The target was a polymerase beta nucleotidyltransferase domain-containing protein from Roseobacteraceae.

Target sequence, possibly a single domain: MTRFEVLLEQRRQLHLKAAMAAWQTIHAQLASKGIEHELFGSLAKGDFREHSDIDLMILGKLTWEERAMVRRIAEDTASNAQVALDLFFAEDFNEKKILALLEH

Starting nanobody, numbered sequentially along the chain: QVQLQESGGGLVQPGGSLRLSCAASGSISRLNVWGWYRQTPGNQRELVATILFVGLTIYADSLKGRFTISRENAENTVYLQMNSLKPEDTAIYYCKYVRIRSPGSGESYWGQGTQVTVSS

In silico complex, binder last:
């Protein structure tokens, strides 16, 4: 492994550690507030790359206050860690969105 | 990568029933959409039934009440129960699996298809 390849691998590992720490922080805070959620995508599968996102699904029905709180917790944590976040709410899925997914 | 394995097609008399199965393996996600489609020669595939990971189902209007989509949570498998089959249901039936990436997009995978023939 070249010196360049070693440096690239070190950078990948640092980004992974930042993403995992951000996820763990988000998870602990959402769990403490009783917000059901699930990690998915590359981080959940262990296929994380330097530019991979945290993909997070929020389950159940939420009040507008709970949605705002979830966004603040997740987005601020990810921003502070310089990790990209994709945040989804299960209650937002409907027939139109299902059909759009199936077109591809 | 996701691999789909379809089964359960065959020849059946009018009025009969078949149950199609589609099992997914590989890079599976709990955030998914399953669909059953069918196709006759010279025509586009048409959606038969779909089920979202939260259990919401959609059926083609003409098939309502005769076909039921369901899934087995623990086995990453979707089923299509087809009752009161008619000759016009004769087609190749395809399973589609979508791994959701965002509310309007995902990664789609298709099965190879299974033939259903409804004939006297």
């Amino acid at each position: 492994m070249t010196r360049f390849e070693v440096l690239l691998e070190q950078r990948r590992q640092l980004h992974l550690k930042a993403a995992m720490a951000a996820w763990q922080t988000i998870h602990a805070q959402l769990a403490s507030k009783g917000i059901e959620h699930e990690l998915f995508g590359s981080l959940a599968k262990g296929d994380f790359r330097e530019h991979s996102d945290i993909d997070l699904m929020i389950l159940g029905k939420l009040t507008w206050e709970e949605r705002a709180m979830v966004r603040r917790i997740a987005e601020d944590t990810a921003s502070n860690a310089q990790v990209a976040l994709d945040l989804f709410f299960a209650e937002d899925f409907n027939e139109k969105k299902i059909l759009a997914l199936l077109e591809h | 990568q996701v691999q789909l394995q379809e089964s359960g097609g065959g020849l059946v008399q009018p009025g009969g029933s078949l149950r199609l199965s589609c099992a997914a393996s590989g890079s599976i996600s709990r955030l998914n959409v399953w669909g059953w489609y069918r196709q006759t020669p010279g025509n586009q595939r048409e959606l038969v039934a779909t089920i979202l990971f939260v259990g919401l189902t959609i059926y083609a209007d003409s098939l309502k009440g005769r076909f039921t989509i369901s899934r087995e949570n623990a086995e990453n498998t979707v089923y299509l129960q087809m009752n009161s089959l008619k000759p016009e249901d004769t087609a190749i039936y395809y399973c589609k699996y979508v791994r959701i990436r965002s509310p309007g997009s995902g990664e789609s995978y298709w099965g190879q298809g299974t033939q259903v023939t409804v004939s006297s």

All structures and binding outcomes here were predicted by computer, and none was measured.

## Variant 1: F53H and S105R

F53H in CDR2 and S105R in CDR3 made the modelled interaction weaker. Neither this variant nor the starting nanobody had a reliable binding pose, so contacts could not explain the drop. The start remained the current lead.

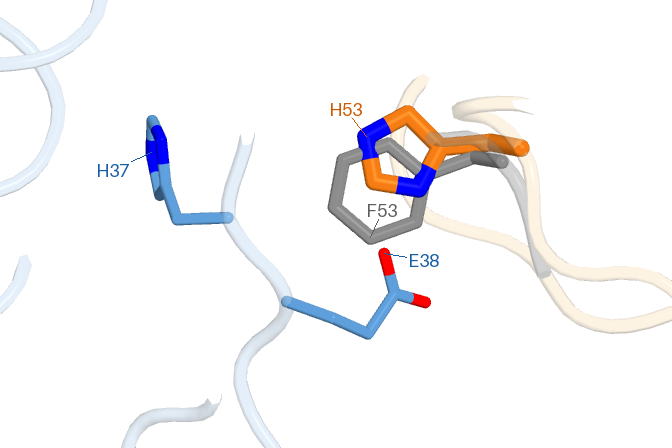
F53H near target His37 and Glu38, old binder overlaid on the new pose (old side chain gray, new orange, target blue). Throughout, dashed lines are the polar contacts of just the one model drawn; the text follows the consensus of the predictions, so the two can differ.

## Variant 2: I28D and L56A

With I28D in CDR1 and L56A in CDR2, predicted binding was about the same. Neither new side chain held a consistent contact with the target, and both were dropped.

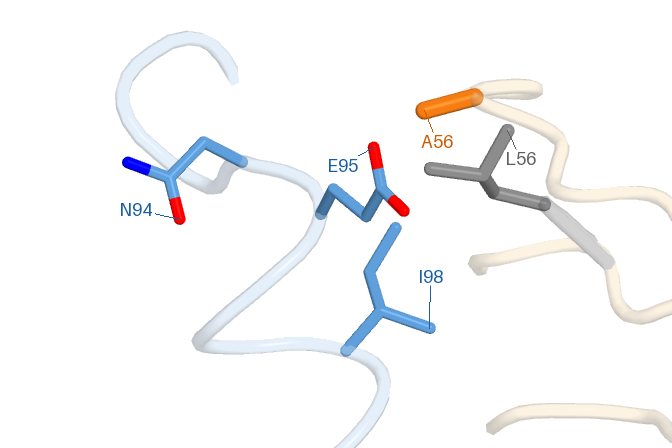
L56A with target Asn94, Glu95 and Ile98.

## Variant 3: S27N and R30E

The CDR1 substitutions S27N and R30E left the modelled interaction essentially unchanged. Reversing the charge at binder position 30 produced no dependable pose, and the start was retained.

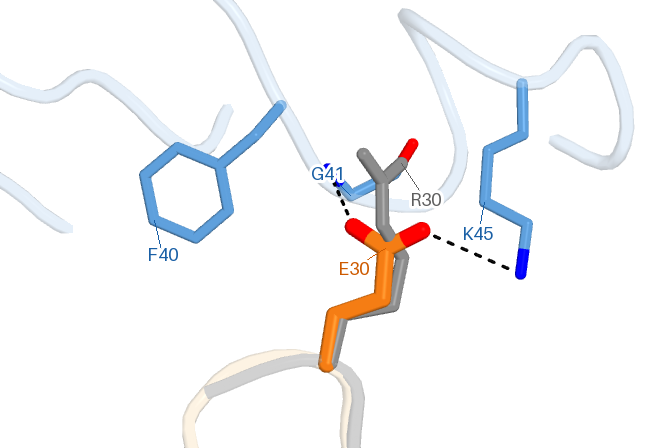
R30E near target Phe40, Gly41 and Lys45, old binder overlaid on the new pose.

## Variant 4: P103Y and G104Y

Introducing P103Y and G104Y into CDR3 made the modelled interaction much stronger. A defined pose appeared, with binder Tyr103 against target Phe88, Asp92, Phe93 and Lys97, hydrogen bonding to Asp92 and the Phe89 backbone. Tyrosine's ring and hydroxyl plausibly suited this mix of aromatic and polar partners. Binder Tyr104 only grazed target Lys97, Leu101 and His104. This became the current lead.

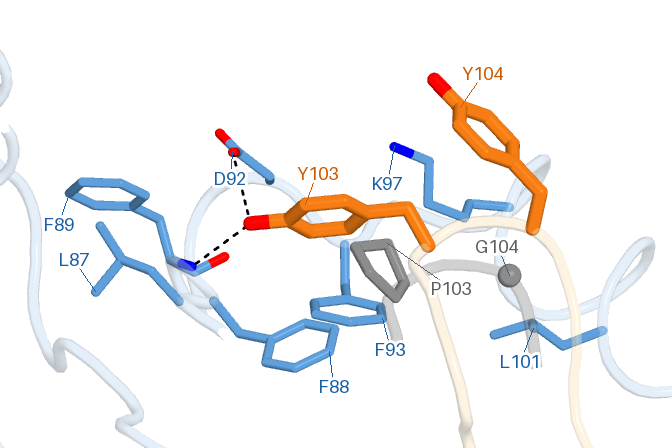
P103Y and G104Y with target Phe88, Phe89, Asp92, Phe93 and Lys97.

## Variant 5: L31Y and L52V

L31Y in CDR1 with L52V in CDR2 was computed to be unfavorable. Binder Tyr31 kept target Phe40, exchanged Phe88 for Met57 and hydrogen bonded to Glu38. The shorter binder Val52 held target Ile98 but lost Phe93, perhaps costing more than the new bond returned. Neither was kept.

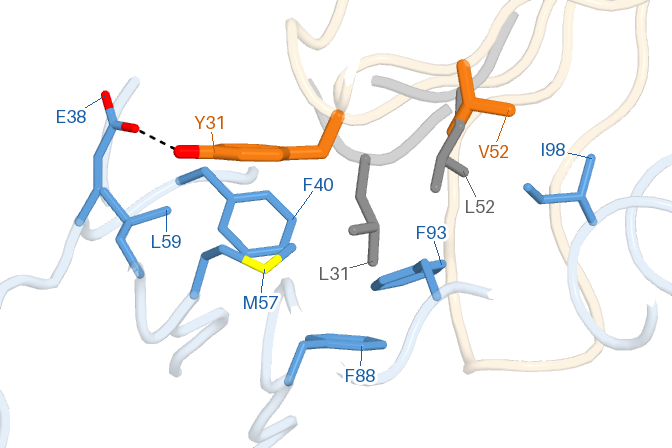
L31Y and L52V with target Glu38, Phe40, Met57, Phe93 and Ile98.

## Variant 6: I58L and Y103V

The modelled interaction became far weaker with I58L in CDR2 and Y103V in CDR3. Binder Leu58 preserved isoleucine's contacts with target Glu95, Ile98 and Leu99. Binder Val103 still touched target Phe88 and Lys97 but lost Asp92, Phe93 and both hydrogen bonds, making it the likelier cause. The current lead stood.

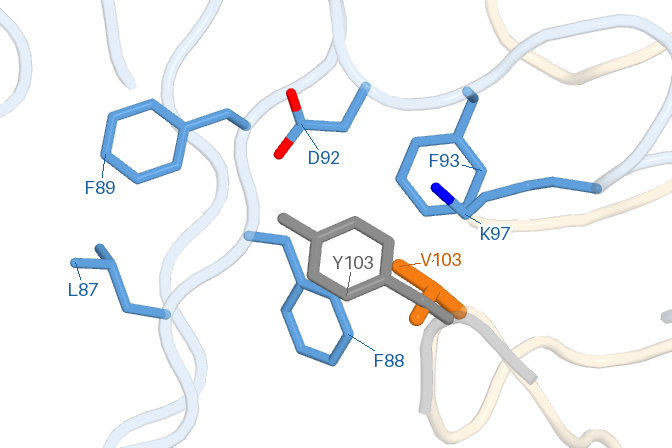
Y103V with target Phe88, Phe89, Asp92, Phe93 and Lys97.

## Variant 7: R30W and V54T

R30W in CDR1 and V54T in CDR2 strengthened the modelled interaction. Binder Arg30 had formed a salt bridge with target Glu38 and touched Phe40, whereas tryptophan lay against Glu38 and Met57, suggesting that nonpolar packing could replace the charge pair. Binder Thr54, like valine, only brushed target Ala90, although neighboring binder Phe53 now rested on it. Both substitutions joined the current lead.

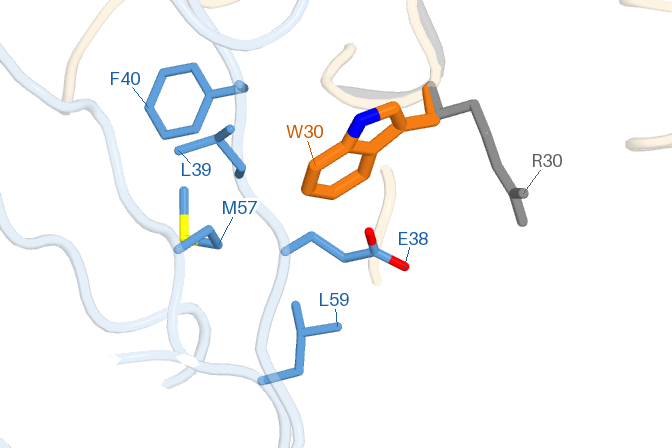
R30W with target Glu38, Phe40 and Met57, old binder overlaid on the new pose.

## Variant 8: L31D and S105L

Pairing L31D in CDR1 with S105L in CDR3 was computed to be highly unfavorable, and no reliable pose remained. Binder Leu31 had sat against target Phe40 and Met57, probably a poor environment for a carboxylate. Binder Ser105 had only skimmed target Leu101 and His104. The pair was discarded.

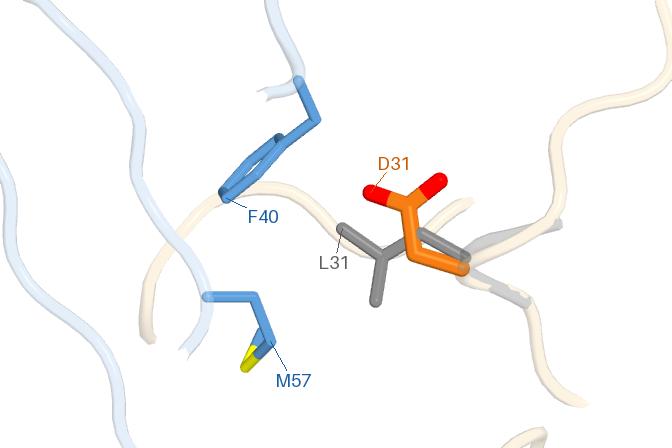
L31D with target Phe40 and Met57, variant overlaid on the earlier pose.

## Variant 9: W30I and T50V

Predicted binding hardly moved with W30I in CDR1 and T50V in CDR2. Binder Ile30 kept target Glu38 but lost Met57, while binder Val50 touched target Leu102 as threonine had. Tryptophan's full bulk may therefore have been dispensable, but the current lead was unchanged.

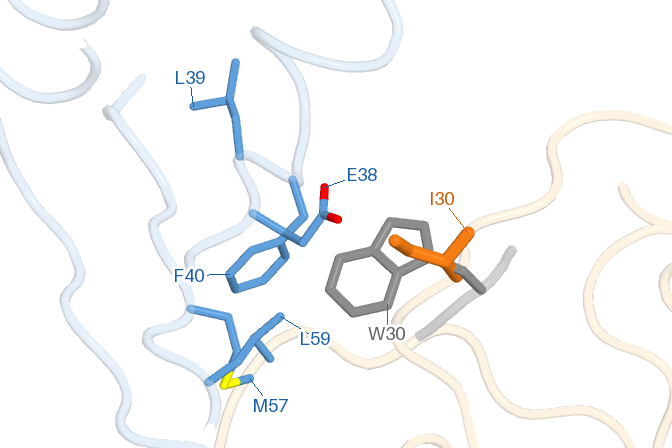
W30I with target Glu38, Phe40 and Met57.

## Variant 10: V33L and S108G

The modelled interaction grew stronger with V33L in CDR1 and S108G in CDR3. Binder Leu33 retained target Leu101 and Leu102 and also reached Ile98, plausibly covering more of this hydrophobic helix face. Binder Gly108 gave up serine's hydrogen bond to the target His104 backbone, and binder Trp30 gained target Phe40. Both substitutions were carried forward.

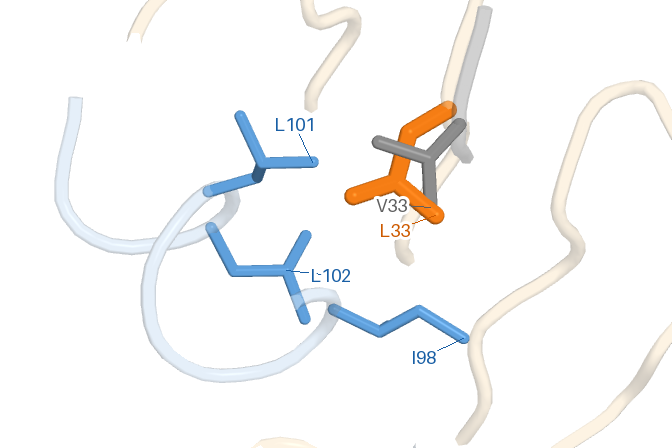
V33L with target Ile98, Leu101 and Leu102.

## Variant 11: T54S and S105N

Combining T54S in CDR2 with S105N in CDR3 weakened the modelled interaction. Binder Ser54 lost a faint contact with target Ala90, and binder Leu56 came off target Ile98. Binder Asn105 grazed target Leu101 and His104 just as serine had. These small shifts offered no firm explanation, and neither substitution was adopted.

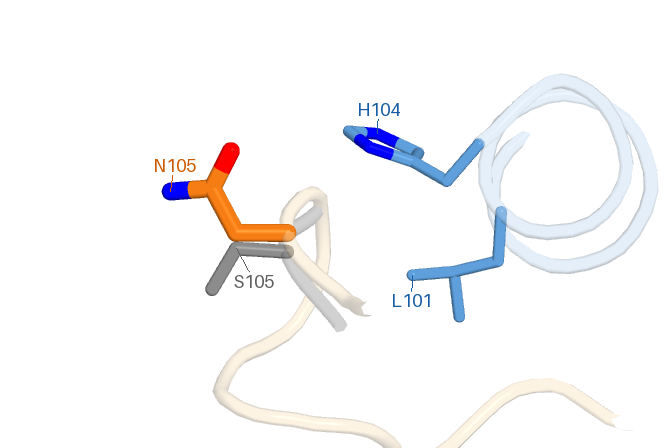
S105N with target Leu101 and His104.

## Variant 12: L33I and G108D

L33I in CDR1 plus G108D in CDR3 proved strongly unfavorable in the calculation. Binder Ile33 touched the same residues as leucine, while binder position 108 moved from grazing target His104 to grazing Leu101. Binder Lys96, Tyr104 and Gly106 all lost hydrogen bonds to target His104, so the aspartate may have disturbed CDR3. The current lead stayed.

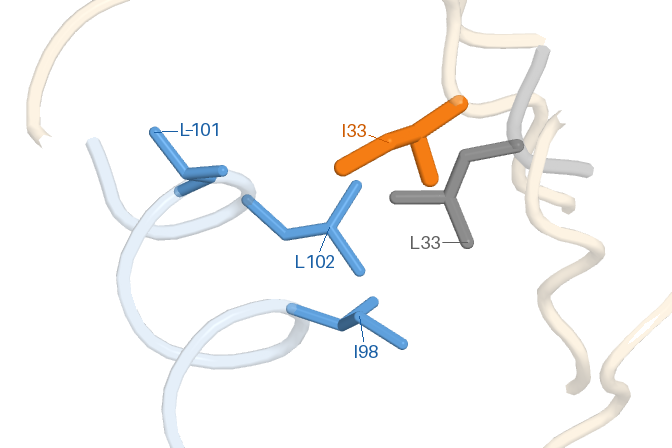
L33I with target Ile98, Leu101 and Leu102.

## Variant 13: I58L and Y103E

With I58L in CDR2 and Y103E in CDR3, the modelled interaction was much weaker. Binder Leu58 added target Leu99 to its contacts. Binder Glu103, however, lost target Phe88 and both hydrogen bonds and placed a negative charge beside target Asp92, a likely source of repulsion. The variant was set aside.

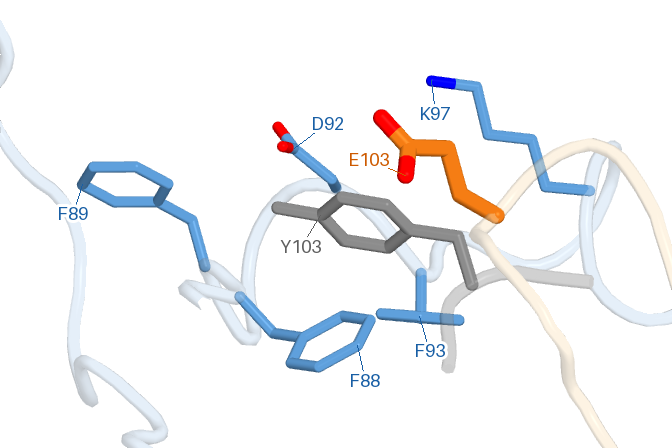
Y103E with target Phe88, Phe89, Asp92, Phe93 and Lys97.

## Variant 14: K96R and S105P

The CDR3 pair K96R and S105P sharply weakened the modelled interaction and left no trustworthy pose. Binder Lys96 had hydrogen bonded to the backbone of target Leu102 and His104. Arginine may have fitted that site poorly, or proline may have distorted the loop. Both were dropped.

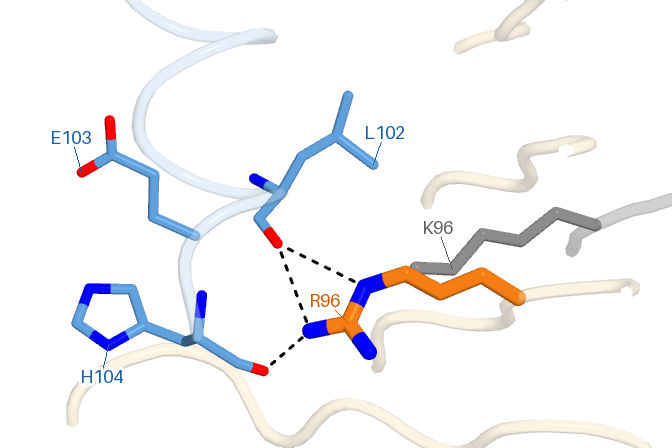
K96R with target Leu102, Glu103 and His104.

## Variant 15: Y103P and Y104R

Y103P and Y104R, both in CDR3, were computed to be very unfavorable. Binder Pro103 touched only target Asp92 and Phe93, without tyrosine's hydrogen bonds. Binder Arg104 kept a backbone hydrogen bond to target His104 but lost the packing against Lys97 and Ala100. Binder CDR1 also shed contacts with target Glu38 and Met57. The current lead kept both tyrosines.

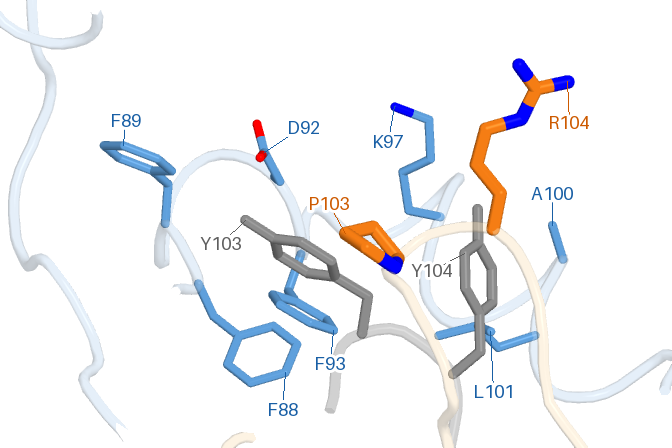
Y103P and Y104R with target Asp92, Phe93, Lys97 and Ala100.

## Variant 16: S102T and Y103G

A far weaker modelled interaction followed S102T and Y103G in CDR3. Binder Thr102 traded contact with target Phe88 for a hydrogen bond to Asp86, and binder Gly103 made no lasting contact. Binder Tyr104 took over target Phe88 and the Phe89 backbone, apparently an inadequate replacement, while losing its bond to target His104. Neither substitution was kept.

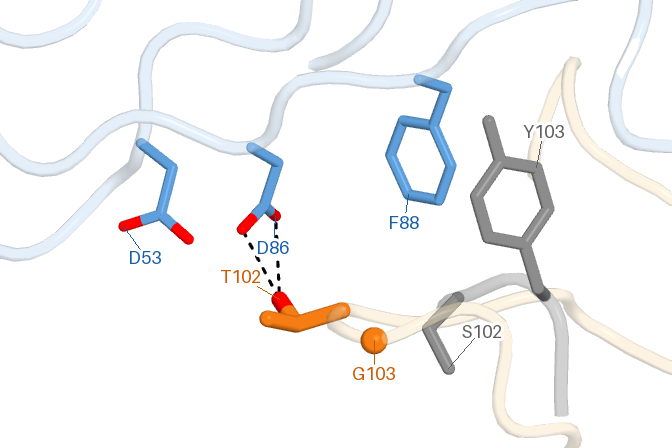
S102T and Y103G with target Asp53, Asp86 and Phe88, old binder overlaid on the new pose.

## Variant 17: L31R and G106W

L31R in CDR1 with G106W in CDR3 made the modelled interaction far weaker. Binder Arg31 left target Phe40 and Met57 for Phe88 and a salt bridge with Asp86. Binder Trp106 lay against target Lys97, Leu101 and His104, exchanging glycine's hydrogen bond to His104 for one to the Leu101 backbone. Binder Trp30 and Phe53 lost contacts too, suggesting that the new interactions displaced better ones. The current lead held.

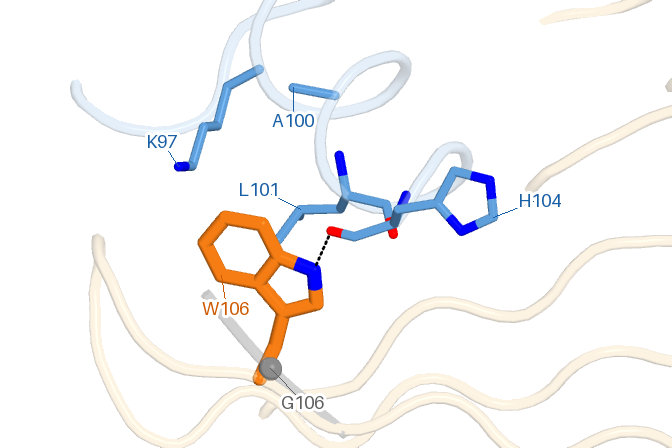
G106W with target Lys97, Leu101 and His104, old binder overlaid on the new pose.

## What the predictions favor

The best design was variant 10, carrying R30W, V33L, V54T, P103Y, G104Y and S108G. It had a confidently modelled interface and far stronger predicted binding than the start.

Final sequence: QVQLQESGGGLVQPGGSLRLSCAASGSISWLNLWGWYRQTPGNQRELVATILFTGLTIYADSLKGRFTISRENAENTVYLQMNSLKPEDTAIYYCKYVRIRSYYSGEGYWGQGTQVTVSS

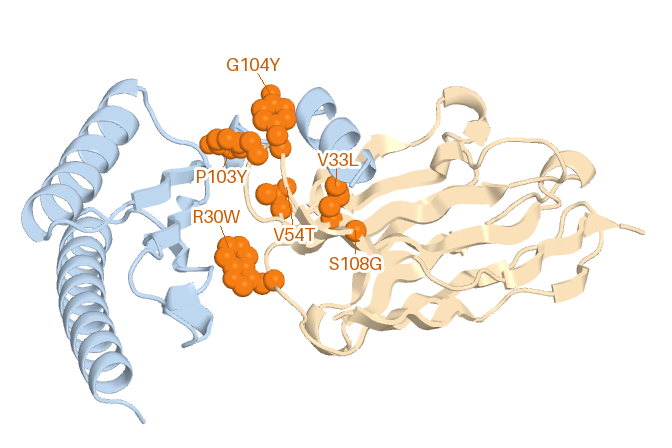
The final complex, target pale blue and binder pale orange, with substituted side chains as orange spheres.

Substitutions always came in pairs, so individual roles remain inferences. The predictions most clearly favored tyrosine at binder position 103, packing between target Phe88, Phe93 and Lys97 while hydrogen bonding to Asp92 and the Phe89 backbone. Every variant replacing it fared far worse.

They also favored broad hydrophobic coverage. Binder Trp30 and Leu31 covered target Phe40 and Met57, and binder Leu52 and Phe53 met target Phe93. Binder Leu33, Leu56 and Ile58 gathered around target Ile98, with Leu33 extending to Leu101 and Leu102. At the target's C-terminal end, the preferred arrangement kept hydrogen bonds to His104 from binder Lys96 and the backbones of Tyr104 and Gly106.

The modelled results argued against charge at binder position 31, acid beside target Asp92, shortening binder Leu52, and anything bulkier than serine or glycine at binder positions 105, 106 and 108.